# A nanobody against a SinR family protein from Alcaligenaceae

Target, possibly a single domain of the protein: MKVLITYDRRLLGTRFTKLKQRIDEHFPSRWHCYDSSYIVSTDLGVTQVRELLLPALDTNDSLLVIELGNKWAGIGLSEKNRSWLDLD

Starting nanobody (VHH): QVQLVESGGGLVQAGGSLRLSCAASGYDSSKNTMGWFRQAPGKEREGVAAMTKSDDFTLYADSVKGRFTISRDKGKNTVYLQMDSLKPEDTATYYCAALRQISLRDRAEHWGQGTQVTVSS

Modelled complex:
Amino acid sequence: MKVLITYDRRLLGTRFTKLKQRIDEHFPSRWHCYDSSYIVSTDLGVTQVRELLLPALDTNDSLLVIELGNKWAGIGLSEKNRSWLDLD
Amino acid sequence: QVQLVESGGGLVQAGGSLRLSCAASGYDSSKNTMGWFRQAPGKEREGVAAMTKSDDFTLYADSVKGRFTISRDKGKNTVYLQMDSLKPEDTATYYCAALRQISLRDRAEHWGQGTQVTVSS
């Protein structure tokens, strides 16, 4: 399934590098979209994704994880990203 | 060539304990996500436990949570499954696996040959 990971990049500051590295390391099927979000393909539930990412965060950081359905609509997406979004 | 070799299986009475080992060669298990799977006769193989390469995130099947513990010794390139409070339902062939990502449902890149665990009542 696909899961949205969203955060405020400005508030993370230098910890964004750690968060990015951790997402890249554990979610090989992923898309870093719109600076403040990733979409990942995973078998983990949203609570497990949040727990996996906690070591890259400080107690004052904010992060939201949402399970996505399979319907989407977009403008200005590359063919690669449109194709990736349609993969189950 | 990658090899994963399980050991430590055997016959044990219900309530007993076993520790399985998975020795890796041709593969650095400390830099990869690793897991344990099991298959009872006539059943599909199921994920039992998995851990990320950083050792700071683990998954367990609900049926083994609180009884089984995955760990590794990076210096020995070995992954362990400590199995406590064993039940007859835990009887299966246990497989070590190298995973692309953390999951109990993901398909492994590499499998060991398996070690038999039999729990008698």
């Amino acid at each position: 399934m696909k899961v949205l990971i969203t955060y405020d990049r400005r508030l993370l500051g230098t910890r964004f590098t750690k968060l990015k590295q951790r997402i890249d390391e554990h979610f090989p099927s992923r898309w870093h979209c719109y600076d403040s979000s990733y979409i990942v393909s995973t078998d983990l539930g949203v609570t497990q994704v949040r727990e996996l990412l906690l070591p890259a965060l400080d107690t004052n950081d904010s992060l939201l994880v949402i399970e996505l359905g399979n319907k989407w609509a977009g403008i200005g997406l590359s063919e690669k990203n449109r194709s990736w979004l349609d993969l189950d | 060539q990658v090899q994963l070799v399980e050991s430590g299986g055997g016959l044990v009475q219900a309530g007993g304990s076993l520790r399985l080992s998975c020795a890796a060669s041709g593969y650095d298990s400390s830099k990869n996500t690793m897991g344990w799977f099991r298959q009872a006769p006539g059943k599909e193989r199921e994920g039992v436990a998995a851990m990320t390469k950083s050792d700071d995130f683990t998954l367990y099947a609900d049926s083994v949570k609180g009884r089984f513990t995955i760990s590794r010794d990076k210096g020995k390139n070995t992954v362990y499954l400590q199995m406590d409070s064993l039940k007859p339902e835990d009887t299966a062939t246990y497989y070590c696996a190298a995973l692309r990502q953390i999951s109990l449902r993901d398909r492994a890149e590499h499998w060991g040959q398996g070690t038999q665990v039999t729990v008698s009542s």

Each chain is numbered sequentially, with no antibody numbering scheme. The site on the target spans helical residues R22, E25, H26, Q48, E51, L52 and P55, strand residues S41 and T42, and loop residues F27, P28, D43 and L44. The nanobody meets the helices mainly through CDR2, while CDR3 lies against the loops.

All structures and changes in binding here are predictions, not measurements. Each mutant is compared with the template, the best design so far.

## CDR2 on the helices, CDR3 on the loops

D56Y/F57W ranks far worse than the starting design. In the template, D56 forms a salt bridge with target R22, and F57 packs against target Q48, E51 and L52. Tyrosine gives up the charge and tryptophan needs more room, but with no reliable pose for the mutant, either could be responsible.

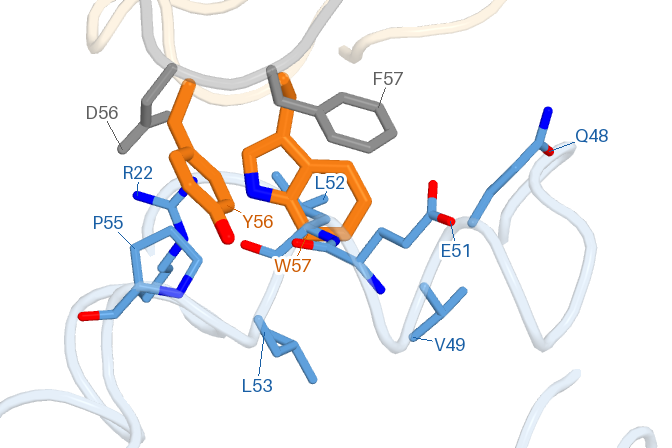
D56Y/F57W laid onto the template's pose near target R22, Q48, E51 and L52, with old side chains gray, new ones orange and target residues blue. In every panel, a dashed line is a polar contact in that particular model; a bond that most other predictions lack is treated as absent in the text.

S54N/D56S/R100L reduces predicted binding. Binder S54 only grazes target R22 and H26, as R100 does target P28, and the mutant's placement is uncertain. Serine at 56 cannot keep the salt bridge, a plausible but unproven cause.

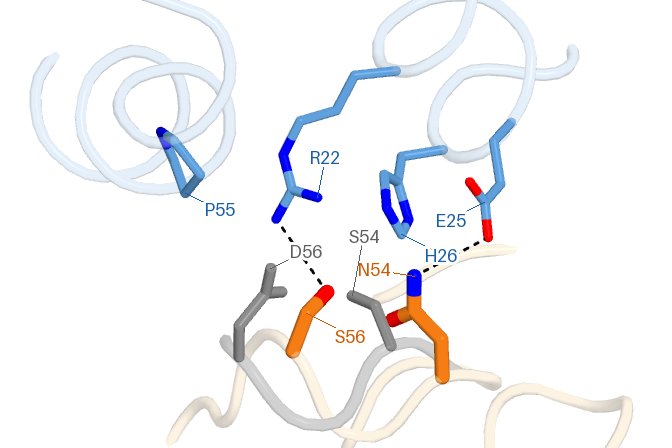
S54N and D56S beside target R22, E25, H26 and P55.

With F57M/L59F/I102F, predicted affinity decreases sharply. These binder positions form a hydrophobic cluster: F57 on the target's Q48–L52 stretch, L59 on its L44 and Q48, and I102 on its L44. The model cannot place the mutant confidently. All the replacements are nonpolar, which suggests that shape matters as well as hydrophobicity.

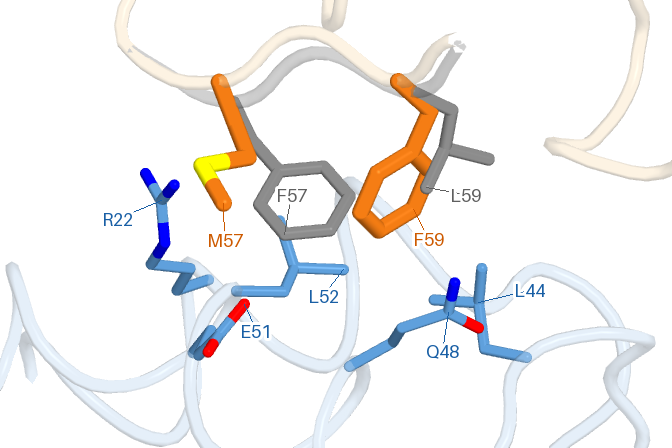
F57M and L59F laid onto the template's pose near target L44, Q48, E51 and L52.

D56G/R100M/Q101F ranks worse. Glycine removes the carboxylate facing target R22, while phenylalanine replaces the glutamine resting on target P28. Without a dependable pose, their effects cannot be separated from that of R100M.

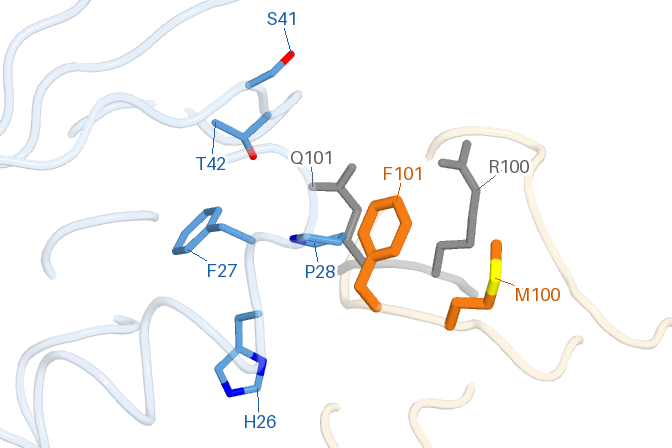
R100M and Q101F beside target H26, F27 and P28.

L59A alone is predicted to bind more weakly, and its pose is unresolved. Alanine is probably too short to cover target L44 and Q48 as leucine does.

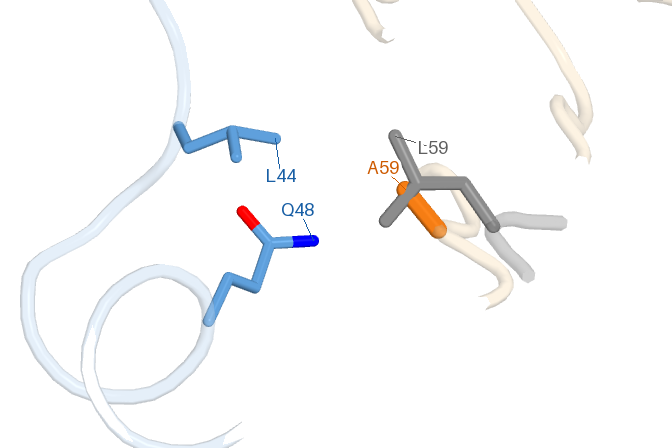
L59A beside target L44 and Q48.

Predicted binding is also reduced by S103Y. Binder S103 packs against target D43 and hydrogen-bonds to it. No convincing pose emerges for tyrosine, whose ring would likely carry the hydroxyl too far out for that bond.

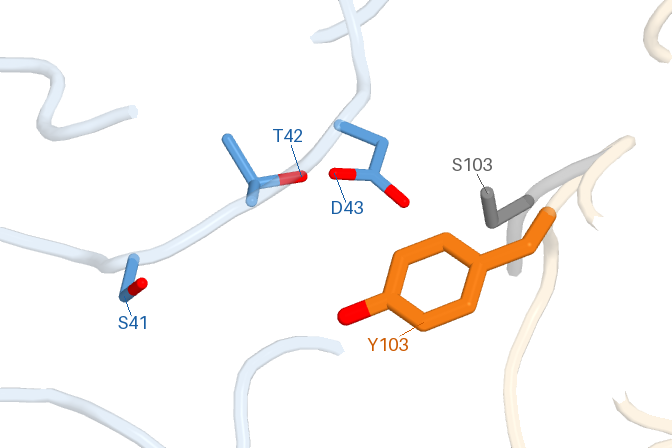
S103Y beside target S41, T42 and D43.

K53L/D56I is less likely to bind, by the model. It removes the charges behind the salt bridges from binder K53 to target E25 and binder D56 to target R22. The pose is uncertain, and the pair does not show which loss matters.

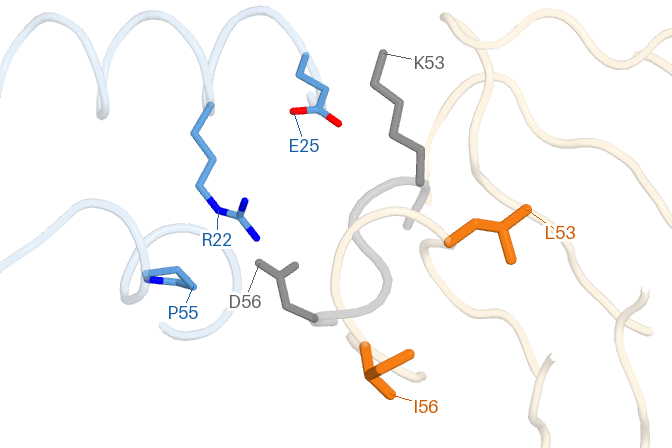
K53L and D56I beside target R22, E25 and P55.

## Around target D43 and H26

S103T ranks better and becomes the template. Threonine keeps both the hydrogen bond and the packing with target D43, and its extra methyl may fill space or steady the loop. Elsewhere, binder S54 gains a hydrogen bond to target H26, while K53 loses its salt bridge to target E25.

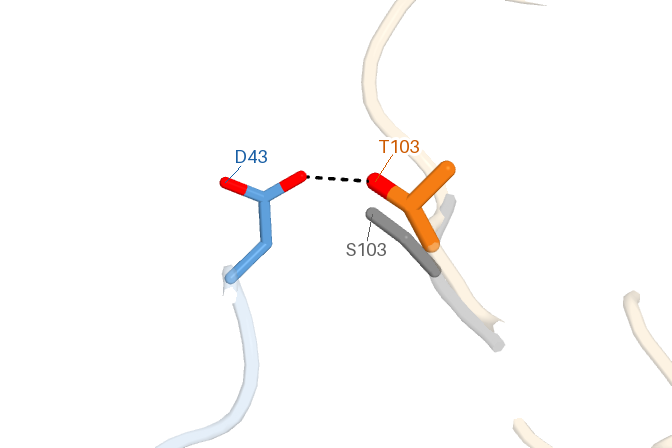
S103T beside target D43.

Predicted affinity increases with T52I/D55G/R105K, and all three substitutions are carried forward. Binder I52 packs on target H26 as threonine did, now with a wholly nonpolar side chain. K105 retains arginine's packing on target D43 and adds a salt bridge there, while binder position 55 has no lasting contact before or after. The K53 bridge to target E25 returns and the S54 hydrogen bond disappears. No single substitution can be credited.

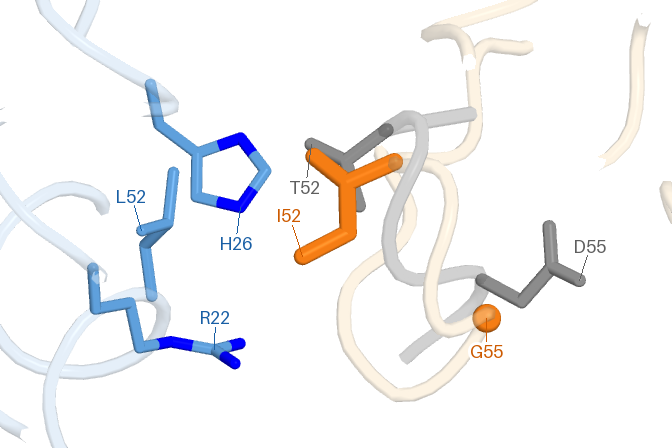
T52I and D55G near target R22, H26 and L52.

N32H/K53P is predicted to bind more tightly, and is the next template. Binder position 32, in CDR1, makes no persistent contact as either residue. Proline gives up lysine's packing and salt bridge with target E25, merely brushing E25 and H26, while binder F57 extends its packing to target L44. Proline may stiffen CDR2 in a useful shape, though H32 could also contribute indirectly.

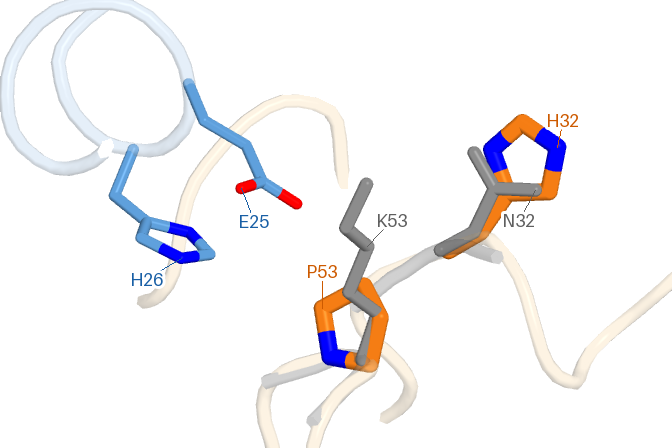
N32H and K53P, shown with target E25 and H26.

I52N/K105Y ranks worse. Asparagine trades packing on target H26 for a hydrogen bond. Tyrosine packs on target D43, which is also all that K105 does in this template, but brings no positive charge. Binder D56 loses a contact that the template makes with target P55. The new hydrogen bond apparently does not offset the other changes.

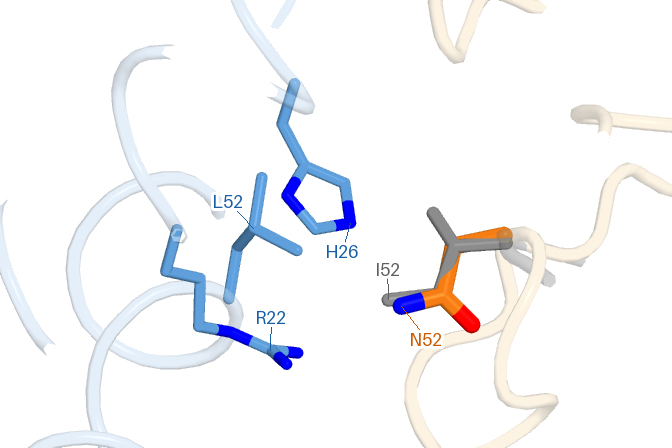
I52N among target R22, H26 and L52.

## The surface between target R22 and L44

Predicted binding is greatly reduced by P53D/L59F/I102T, which has no trustworthy pose. Aspartate puts a negative charge near target E25. Both aliphatic side chains on target L44 change too, one to a bulky ring and the other to a smaller, polar residue. Any of these could hurt.

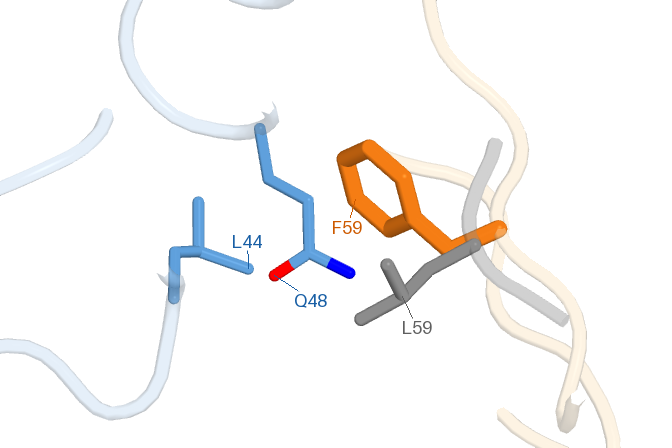
L59F laid onto the template's pose beside target L44 and Q48.

D56M/R100T ranks far worse. Binder D56 bridges to target R22 and packs on target P55, whereas methionine holds no stable contact. R100, which packs on target P28 in this template, becomes a threonine that hardly reaches it. Losses in both CDRs probably add up.

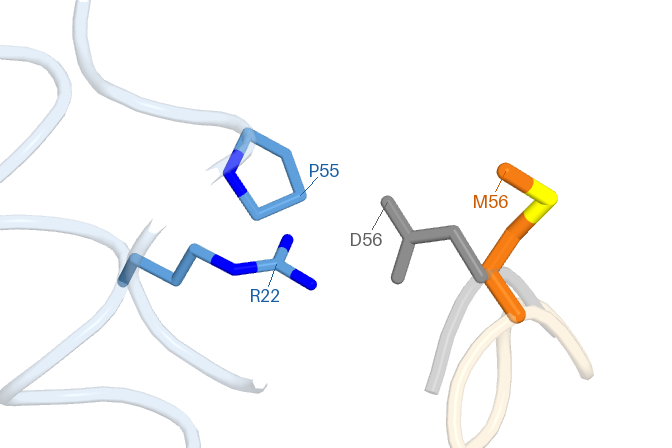
D56M beside target R22 and P55.

I52L/D56H/F57R is much less likely to bind, by the model, and its position on the target is unclear. Leucine changes the branching against target H26, histidine removes the negative charge facing target R22, and arginine brings a charge into the largely nonpolar patch around target L44 and L52. Their individual costs are unknown.

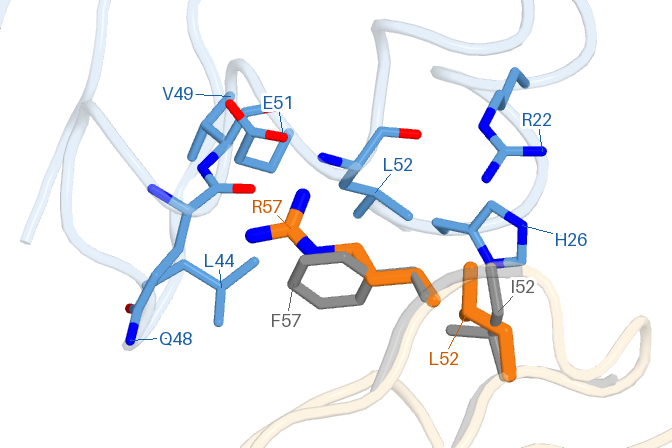
I52L and F57R laid onto the template's pose near target H26, L44, Q48, E51 and L52.

With D56W/L59S, predicted affinity decreases steeply and no pose is well supported. Tryptophan cannot form the salt bridge to target R22. Serine, like alanine earlier, probably leaves target L44 and Q48 poorly covered.

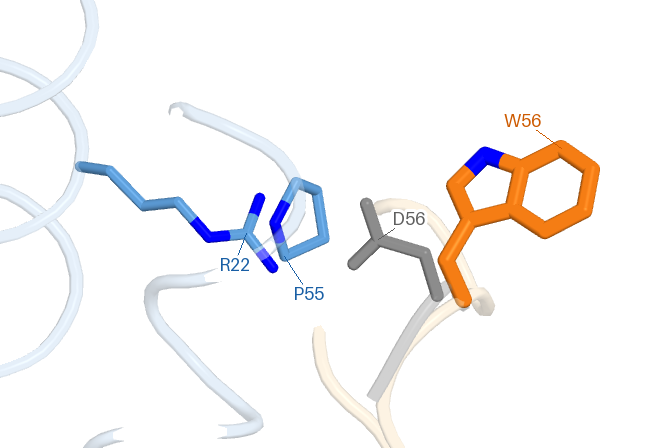
D56W laid onto the template's pose beside target R22 and P55.

## Target P28, D43 and the adjoining helices

R100L/Q101V/T103K ranks far worse. Valine preserves glutamine's packing on target P28, but L100 loses arginine's. K103 scarcely meets target D43 despite its complementary charge, and threonine's hydrogen bond is gone. Binder F57 and I102 also come off target L44, and R107 loses the salt bridge it makes to target D43 in the template. Such widespread losses suggest a disturbed fit.

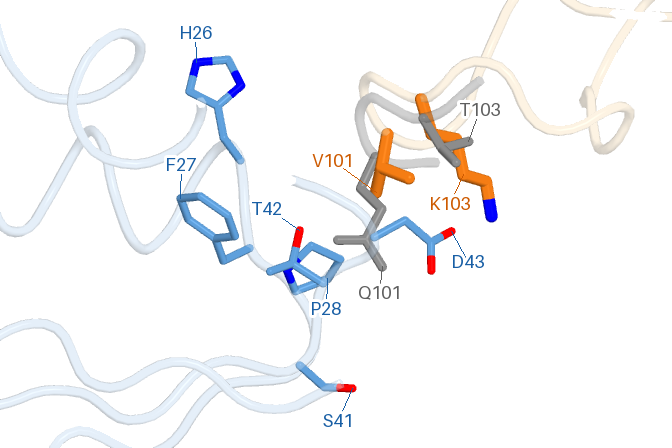
Q101V and T103K near target F27, P28, T42 and D43.

P53K/T103N is predicted to bind much more weakly. Lysine restores the packing and salt bridge with target E25, while asparagine packs on target D43 without threonine's hydrogen bond. Regaining the bridge is not enough, and the cost may lie in the lost bond, the lost proline or both.

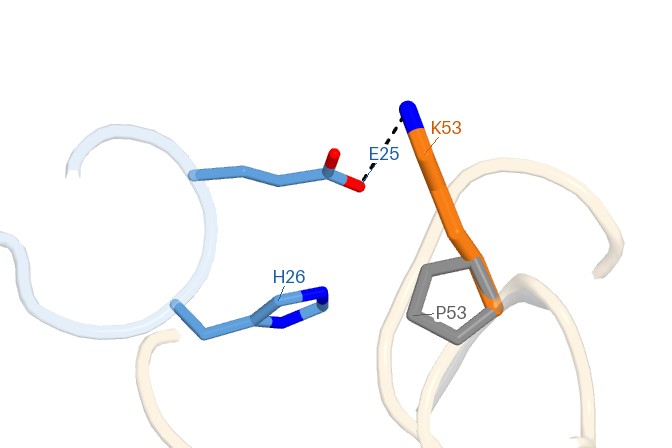
P53K beside target E25 and H26.

F57I alone ranks far worse. Isoleucine still packs on target L44, E51 and L52 but no longer on Q48. Binder D56 loses target R22 and P55, and L59 moves from target Q48 to D43. New backbone hydrogen bonds, from binder T58 to target Q48 and binder L104 to target D43, do not compensate. The phenyl ring seems to set how the whole of CDR2 sits.

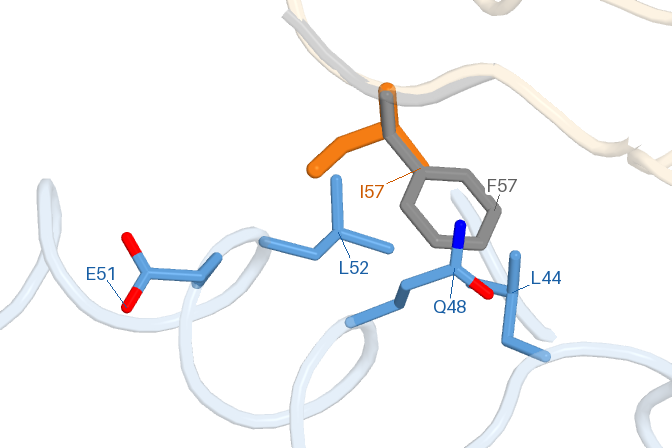
F57I near target L44, Q48, E51 and L52, with the template laid onto the mutant's pose.

## What the target wants

The best design is N32H/T52I/K53P/D55G/S103T/R105K. It ranks far better than the start, and its predicted interface is moderately confident.

Final nanobody: QVQLVESGGGLVQAGGSLRLSCAASGYDSSKHTMGWFRQAPGKEREGVAAMIPSGDFTLYADSVKGRFTISRDKGKNTVYLQMDSLKPEDTATYYCAALRQITLKDRAEHWGQGTQVTVSS

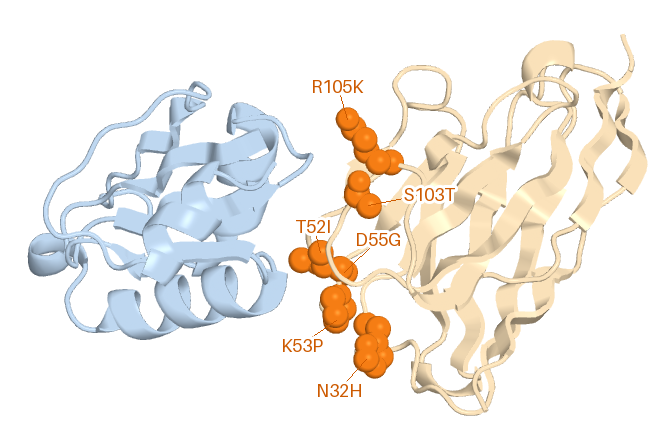
The final complex, with the target pale blue, the binder pale orange and side chains that differ from the start as orange spheres.

The predictions favor a closely fitted hydrophobic core: binder F57 across target L44, Q48, E51 and L52, with L59 and I102 against target L44. Single substitutions support the ring at 57 and leucine over alanine at 59, while I102 is only ever changed alongside other positions.

At binder position 103, they favor a small hydroxyl side chain that hydrogen-bonds to target D43, threonine more than serine, with K105 and R107 positively charged nearby. Opposite target R22 they favor D56: every mutant that replaces it ranks worse, although each carries other substitutions. Binder I52 on target H26, and R100 and Q101 on target P28, complete the interface, but their separate contributions are not established. A salt bridge to target E25 appears dispensable.

The changes to avoid, by these predictions, are removing the charge at 56, reshaping the hydrophobic core and putting a longer side chain at 103. A new hydrogen bond or salt bridge is no assurance of better predicted binding when existing contacts are lost with it.